The target is a DUF2188 domain-containing protein from Actinomycetes, possibly just one domain of it.

Target sequence: MEGDVETLYENQLWKNRVEGHQRAANTAKSRAEAVKTGRHMAKARRSVHTVRAEDGTVASRDDYRTSRRGVPLPLE

Starting nanobody binder, numbered sequentially along the chain: QVQLVESGGGLVQAGGSLRLSCAASGSISSIFAMGWYRQAPGKQRELVAVIFRGGITDYADSVEGRSTISSDNAKNTVYLQLSSLKPEDTAVYYCNAVDSTGDDDDDDEDYWGQGTQVTVSS

Structure prediction before any mutation:
């Protein structure tokens, strides 16, 4: 879906891609770094984070549409 | 602990530009990401832009193409340049910093500024 974040391995590099954006995918030096960055992007966007294995299959999918990042603080 | 000091908000005409600044101080060596969120009356606080350690950036769809987040590594300061401002950009803008020493759960250590008002007149 538009705004969803995908962490994937392509051309020997781990990358994060945002669905519906025209920007080039960003790259990371390791899978762990790419996954961490992609998770935070999805949490901030309140979107779904998909991590693909090197062979292209889905390794995980996490739904952050109810993420508390950005939820208004209660009035006192 | 991390302190965030925001500046740069104000009243601007539609079509105008504004530059927001956020300086971080304190225990900043472990900050993983810094960014800007905004909250308009009656809406949830939403992402505007984020910059990660290493320079990776992301932008909300609503500001894509008319905003730039950047950092001054020497000063631990991030900037948000907004251009082609619209009345719907009116909101309180909050600076955010994320500490990388936590694991990946939803209650990672976030630090927030007190917010700066941006008002765009039509």
């Amino acid at each position: 879906m538009e705004g969803d974040v995908e962490t994937l391995y392509e051309n020997q590099l781990w990358k994060n891609r945002v669905e519906g954006h025209q920007r080039a995918a960003n790259t990371a030096k390791s899978r762990a770094e790419a996954v961490k960055t992609g998770r935070h992007m999805a949490k901030a966007r309140r979107s779904v984070h998909t991590v693909r294995a090197e062979d292209g299959t889905v390794a995980s999918r996490d739904d952050y549409r109810t993420s508390r990042r950005g939820v208004p603080l209660p009035l006192e | 602990q991390v302190q965030l000091v925001e500046s740069g908000g104000g009243l601007v005409q539609a079509g105008g530009s504004l530059r927001l600044s956020c300086a971080a101080s304190g225990s900043i060596s472990s900050i993983f990401a810094m960014g800007w969120y905004r909250q308009a009356p009656g809406k949830q606080r939403e992402l505007v832009a984020v910059i990660f350690r290493g320079g990776i950036t992301d932008y909300a769809d609503s500001v894509e193409g008319r905003s730039t987040i950047s950092s001054d590594n020497a000063k631990n300061t991030v900037y948000l340049q907004l251009s082609s401002l619209k009345p719907e950009d009116t909101a309180v803008y909050y600076c955010n910093a994320v500490d990388s020493t936590g694991d990946d759960d939803d209650d990672d250590e976030d630090y927030w500024g007190q917010g700066t008002q941006v008002t765009v007149s039509s």

Every structure and binding effect described here is a computed prediction, not a measurement.

With T57V, would the binder hold the target more firmly?

Prediction: No, about as firmly as before. In CDR2, T57 makes no steady contact, and valine only grazes target N26, so the hydroxyl seems to matter little. The starting design remains the parent.

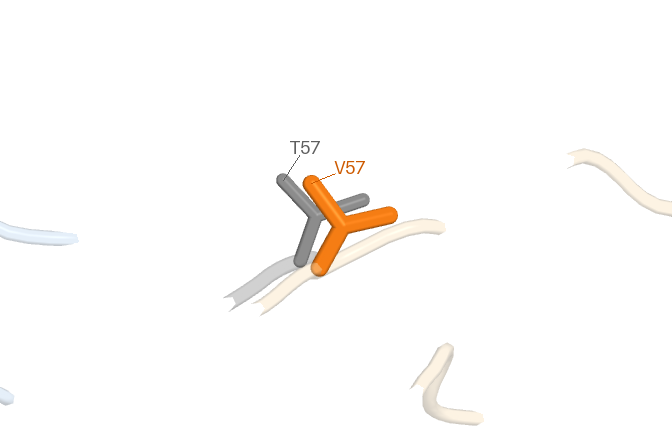
T57V, with the old side chain gray and the new one orange; target residues, blue in the close-ups, are too distant to appear here. Dashes in these pictures mark polar contacts in a single prediction; the text counts only contacts that most of the models share.

Judge the F32I variant: does binding drop?

Prediction: Yes, it drops. The CDR1 ring rests against target K36, T37 and H40, whereas isoleucine misses T37. Despite new contacts elsewhere, a branched side chain apparently covers this helix face less well. The parent stays.

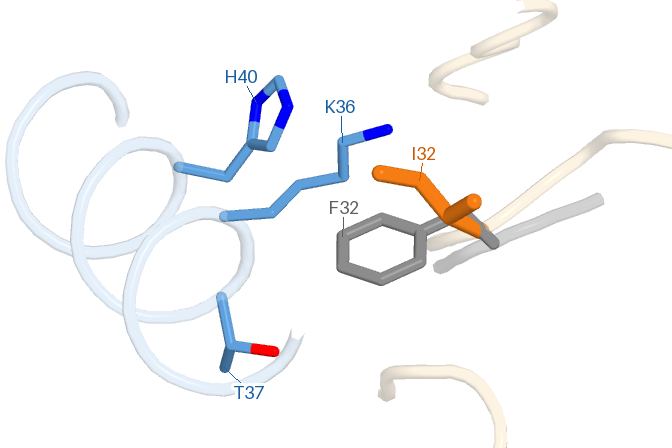
F32I beside target K36, T37 and H40.

Suppose D58G, V98T and D110G are introduced together. What happens to binding?

Prediction: It probably weakens sharply, and the variant cannot be placed reliably on the target. In the parent, D58 in CDR2 touches target M41 and pairs with target R45. In CDR3, D110 pairs with target R69, and V98 grazes target H40 and R69. Removing two salt bridges is a plausible cause, though no mutation is isolated. None is kept.

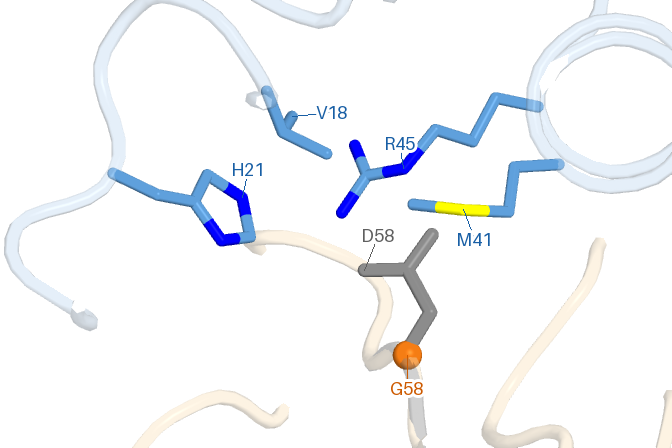
D58G, overlaid on the parent's pose, with target V18, H21, M41 and R45.

Should I expect V98L, G102S and D106E to leave binding intact, or change it?

Prediction: They change it for the better. In CDR3, the longer leucine settles against target H40, which valine only brushed. S102 adds a backbone hydrogen bond to target K36, while position 106 has no steady contact either way. The new contacts may both help, but credit cannot be divided. This variant becomes the parent.

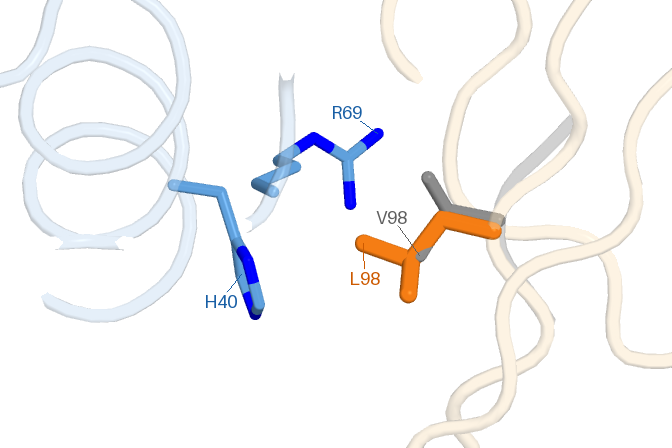
V98L near target H40 and R69.

What happens to binding if I introduce F32D, S102Q and D110Y?

Prediction: Binding decreases. D32 trades the ring's packing for a salt bridge to target K36, and Q102 loses its bond to that lysine, only grazing target R39. Y110 leaves target R69 to hydrogen-bond with K43 and lie against V71 and P72. The pose moves, and the losses at 32 and 102 may outweigh any gain at 110. The parent stands.

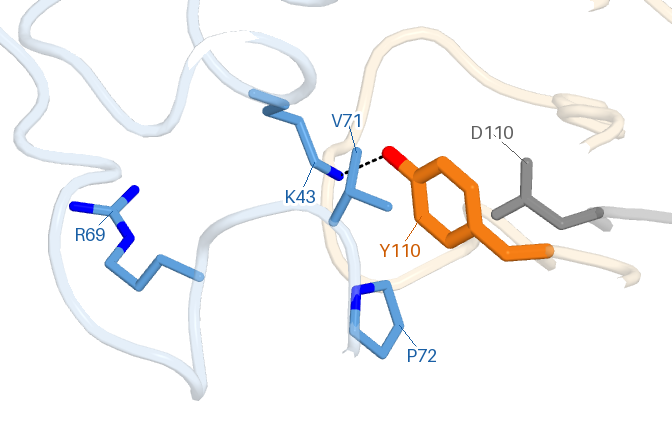
D110Y with target K43, R69, V71 and P72.

How does binding shift, if at all, with F32W and D105L?

Prediction: It shifts far downward. Tryptophan touches the same three target residues as phenylalanine. In CDR3, L105 gives up salt bridges to target R39 and K43, leaving a backbone hydrogen bond to R39. Lost charge pairing is a likely contributor, although the bulkier ring may also cost something. Neither mutation is kept.

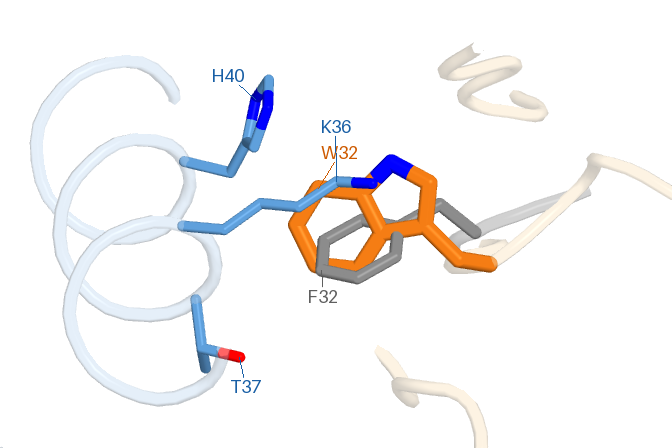
F32W beside target K36, T37 and H40.

Would D110W give the binder a firmer hold?

Prediction: Yes, a firmer one. The salt bridge to target R69 gives way to packing against V71 and P72 in the target's tail. Binder framework residues Y37 and W112 also reach V71, and W112 hydrogen-bonds to the P72 backbone. This nonpolar cluster seems worth more than the charge pair. D110W joins the parent.

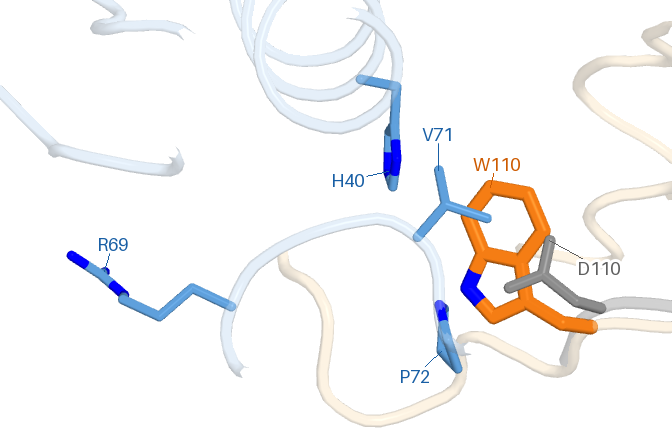
D110W with target H40, R69, V71 and P72.

Consider D58E with W110G: does binding drop?

Prediction: Yes, steeply. E58 preserves the salt bridge to target R45 but leaves M41. G110 has no steady contact, binder Y37 loses target V71, and the pose changes. Dismantling the tail cluster probably matters, though the longer acid may share the blame. The parent is retained.

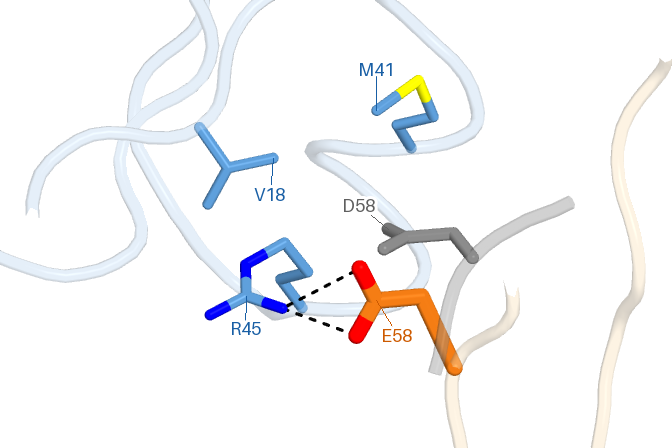
D58E near target V18, M41 and R45.

Suppose the binder carries I56V and S100V. What becomes of its binding?

Prediction: It probably weakens. The shorter V56 in CDR2 still meets target N26 but no longer T37. In CDR3, V100 lacks serine's hydroxyl and loses the hydrogen bond to target K36. The backbone bonds from binder S102 and D103 to the target also disappear, suggesting a less well seated loop. Both mutations are dropped.

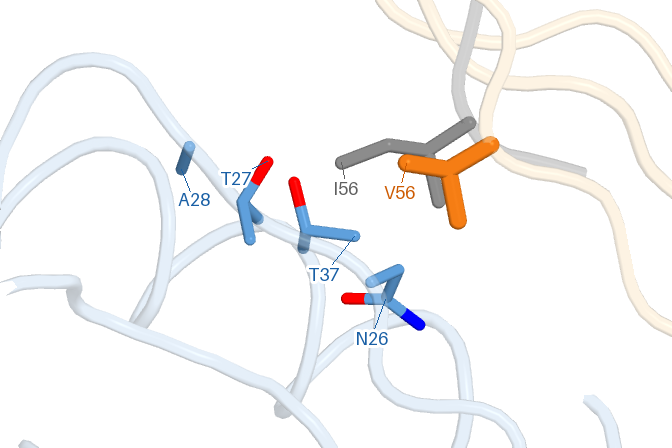
I56V with target N26, T27, A28 and T37.

Should I expect D105K to leave binding intact?

Prediction: No, it changes it for the worse. Lysine still touches target R39 and pairs with target D62, but the salt bridges to R39 and K43 vanish, as does binder D103's backbone bond to R39. This positive patch seems to prefer an acid, consistent with the variant containing D105L. The parent keeps D105.

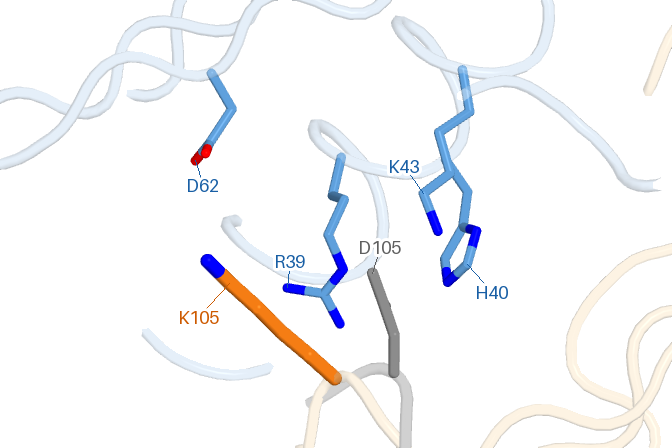
D105K with target R39, H40, K43 and D62.

If I introduce I31F and F52I, what happens to binding?

Prediction: Binding increases. Position 31 in CDR1 has no steady contact before or after. In CDR2, I52 keeps target T37 and H40 but releases M41, while binder A33 and W110 now reach H40. The smaller residue may let the binder close around that histidine, but other contacts are lost, including binder F32's with T37, and I31F could act indirectly. This variant is the new parent.

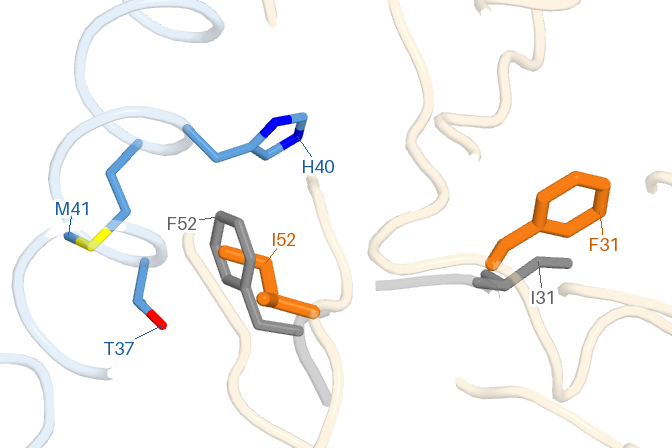
F52I, from the variant also carrying I31F, beside target T37, H40 and M41.

Which way, if any, does binding shift with I52F, D103E and W110Q?

Prediction: It shifts downward. F52 regains target M41, and E103 in CDR3 keeps the backbone bond to target R39. Q110, however, loses tryptophan's contacts with target H40, V71 and P72, and binder A33 leaves H40. Reduced packing there may explain the decline, though the mutations cannot be separated. The parent is unchanged.

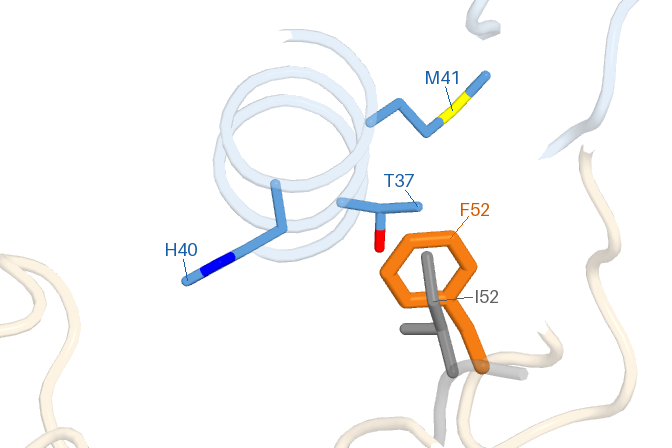
I52F beside target T37, H40 and M41.

Would the binder grip more firmly with A33Y?

Prediction: No, far less firmly. In CDR1, alanine touches target H40, and tyrosine extends to A44 as well. Yet binder I52 loses target T37, and framework Q44 loses its hydrogen bond to target R46. Although other contacts form, the ring probably crowds a closely fitted spot. A33 stays.

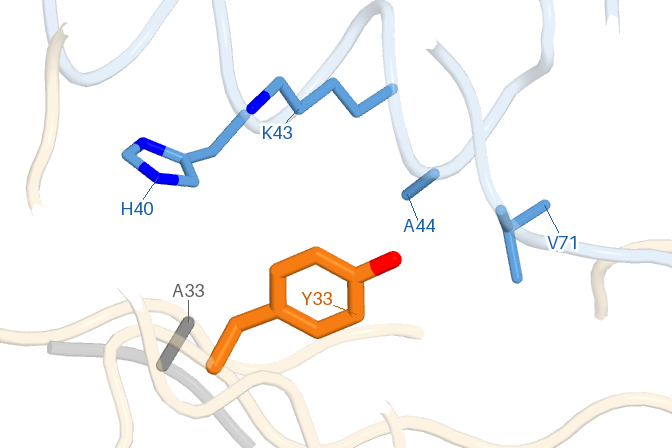
A33Y with target H40, K43, A44 and V71.

Judge the variant with L98I, T101D and W110E: does binding drop?

Prediction: Yes, by a wide margin. I98 touches target R69 instead of H40, while position 101 in CDR3 merely brushes target K36 either way. E110 restores a salt bridge to R69 but gives up H40, V71 and P72. Charge pairing again seems a poor substitute for this packing, though L98I may also contribute. None is carried forward.

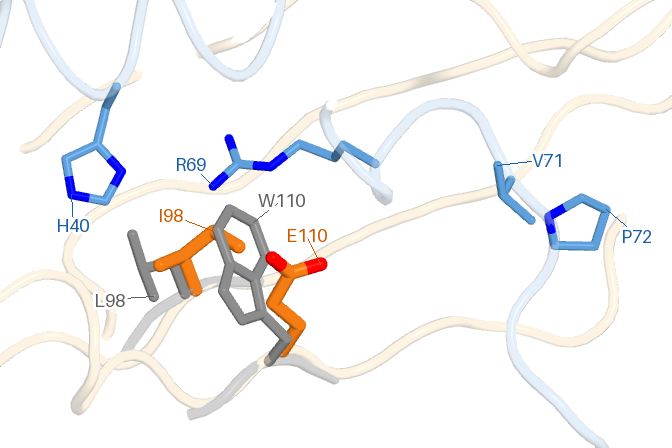
W110E and L98I with target H40, R69, V71 and P72.

Suppose F32L is introduced. How does binding respond?

Prediction: It probably weakens greatly. Leucine retains target H40 but loses K36. The pose moves, separating binder A33 from H40 and binder I52 from target T37. As with F32I, being nonpolar seems insufficient, and the flat ring may help position the binder. F32 stays.

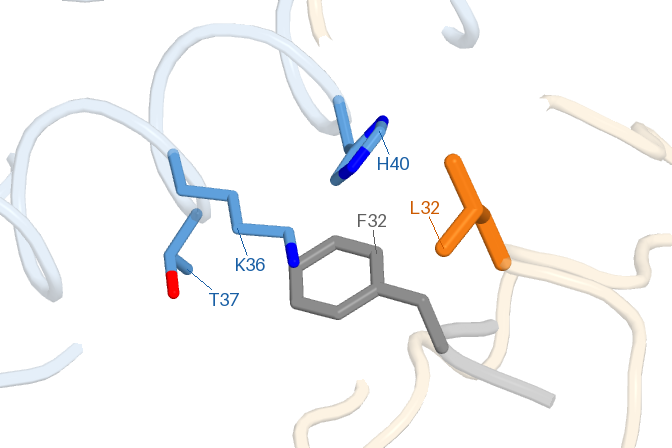
F32L beside target K36, T37 and H40.

Do I52L and W110G leave binding intact, or change it?

Prediction: They change it much for the worse. Leucine keeps isoleucine's contacts with target T37 and H40, but glycine forfeits H40, V71 and P72. In the altered pose, binder D58 loses target M41 and S100 loses its hydrogen bond to target K36. The missing tryptophan is the likelier cause, although I52L is not tested alone. The parent stands.

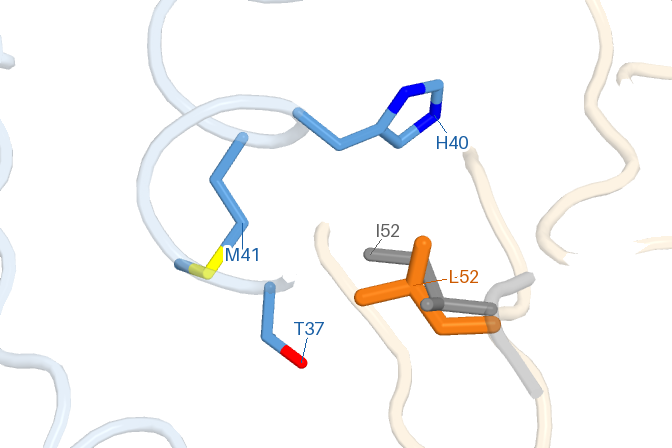
I52L beside target T37, H40 and M41.

The best design overall carries I31F, F52I, V98L, G102S, D106E and D110W. It is predicted to bind far better than the starting design, with a confidently modelled interface.

Final sequence: QVQLVESGGGLVQAGGSLRLSCAASGSISSFFAMGWYRQAPGKQRELVAVIIRGGITDYADSVEGRSTISSDNAKNTVYLQLSSLKPEDTAVYYCNALDSTSDDDEDDEWYWGQGTQVTVSS

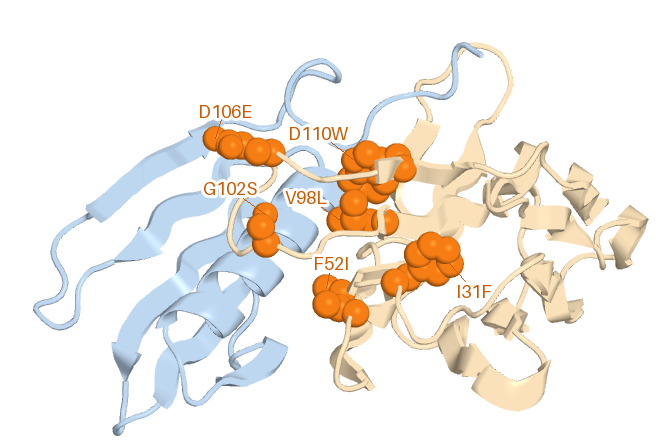
The final complex, with the target pale blue, the binder pale orange and side chains that differ from the start as orange spheres.

The predictions favor a binder that packs closely around target H40 and also holds the target's tail. Around H40, they favor phenylalanine at binder position 32, a small residue at 33, leucine at 98 and isoleucine at 52, although the last two arrive only alongside other mutations. Tryptophan at 110 has the clearest support of any gain, linking H40 to target V71 and P72, with binder Y37 and W112 beside it.

Around that core, the favored design has acids at binder 58 and 105, facing target R45 and K43. Its serines at 100 and 102 hydrogen-bond to target K36, and I56 spans target N26 and T37. Binder position 57 tolerates either threonine or valine.

The predictions argue against an aliphatic residue at 32, a bulky ring at 33, a positive charge at 105, and trading the tryptophan at 110 for glycine, glutamine or an acid, even one that pairs with target R69.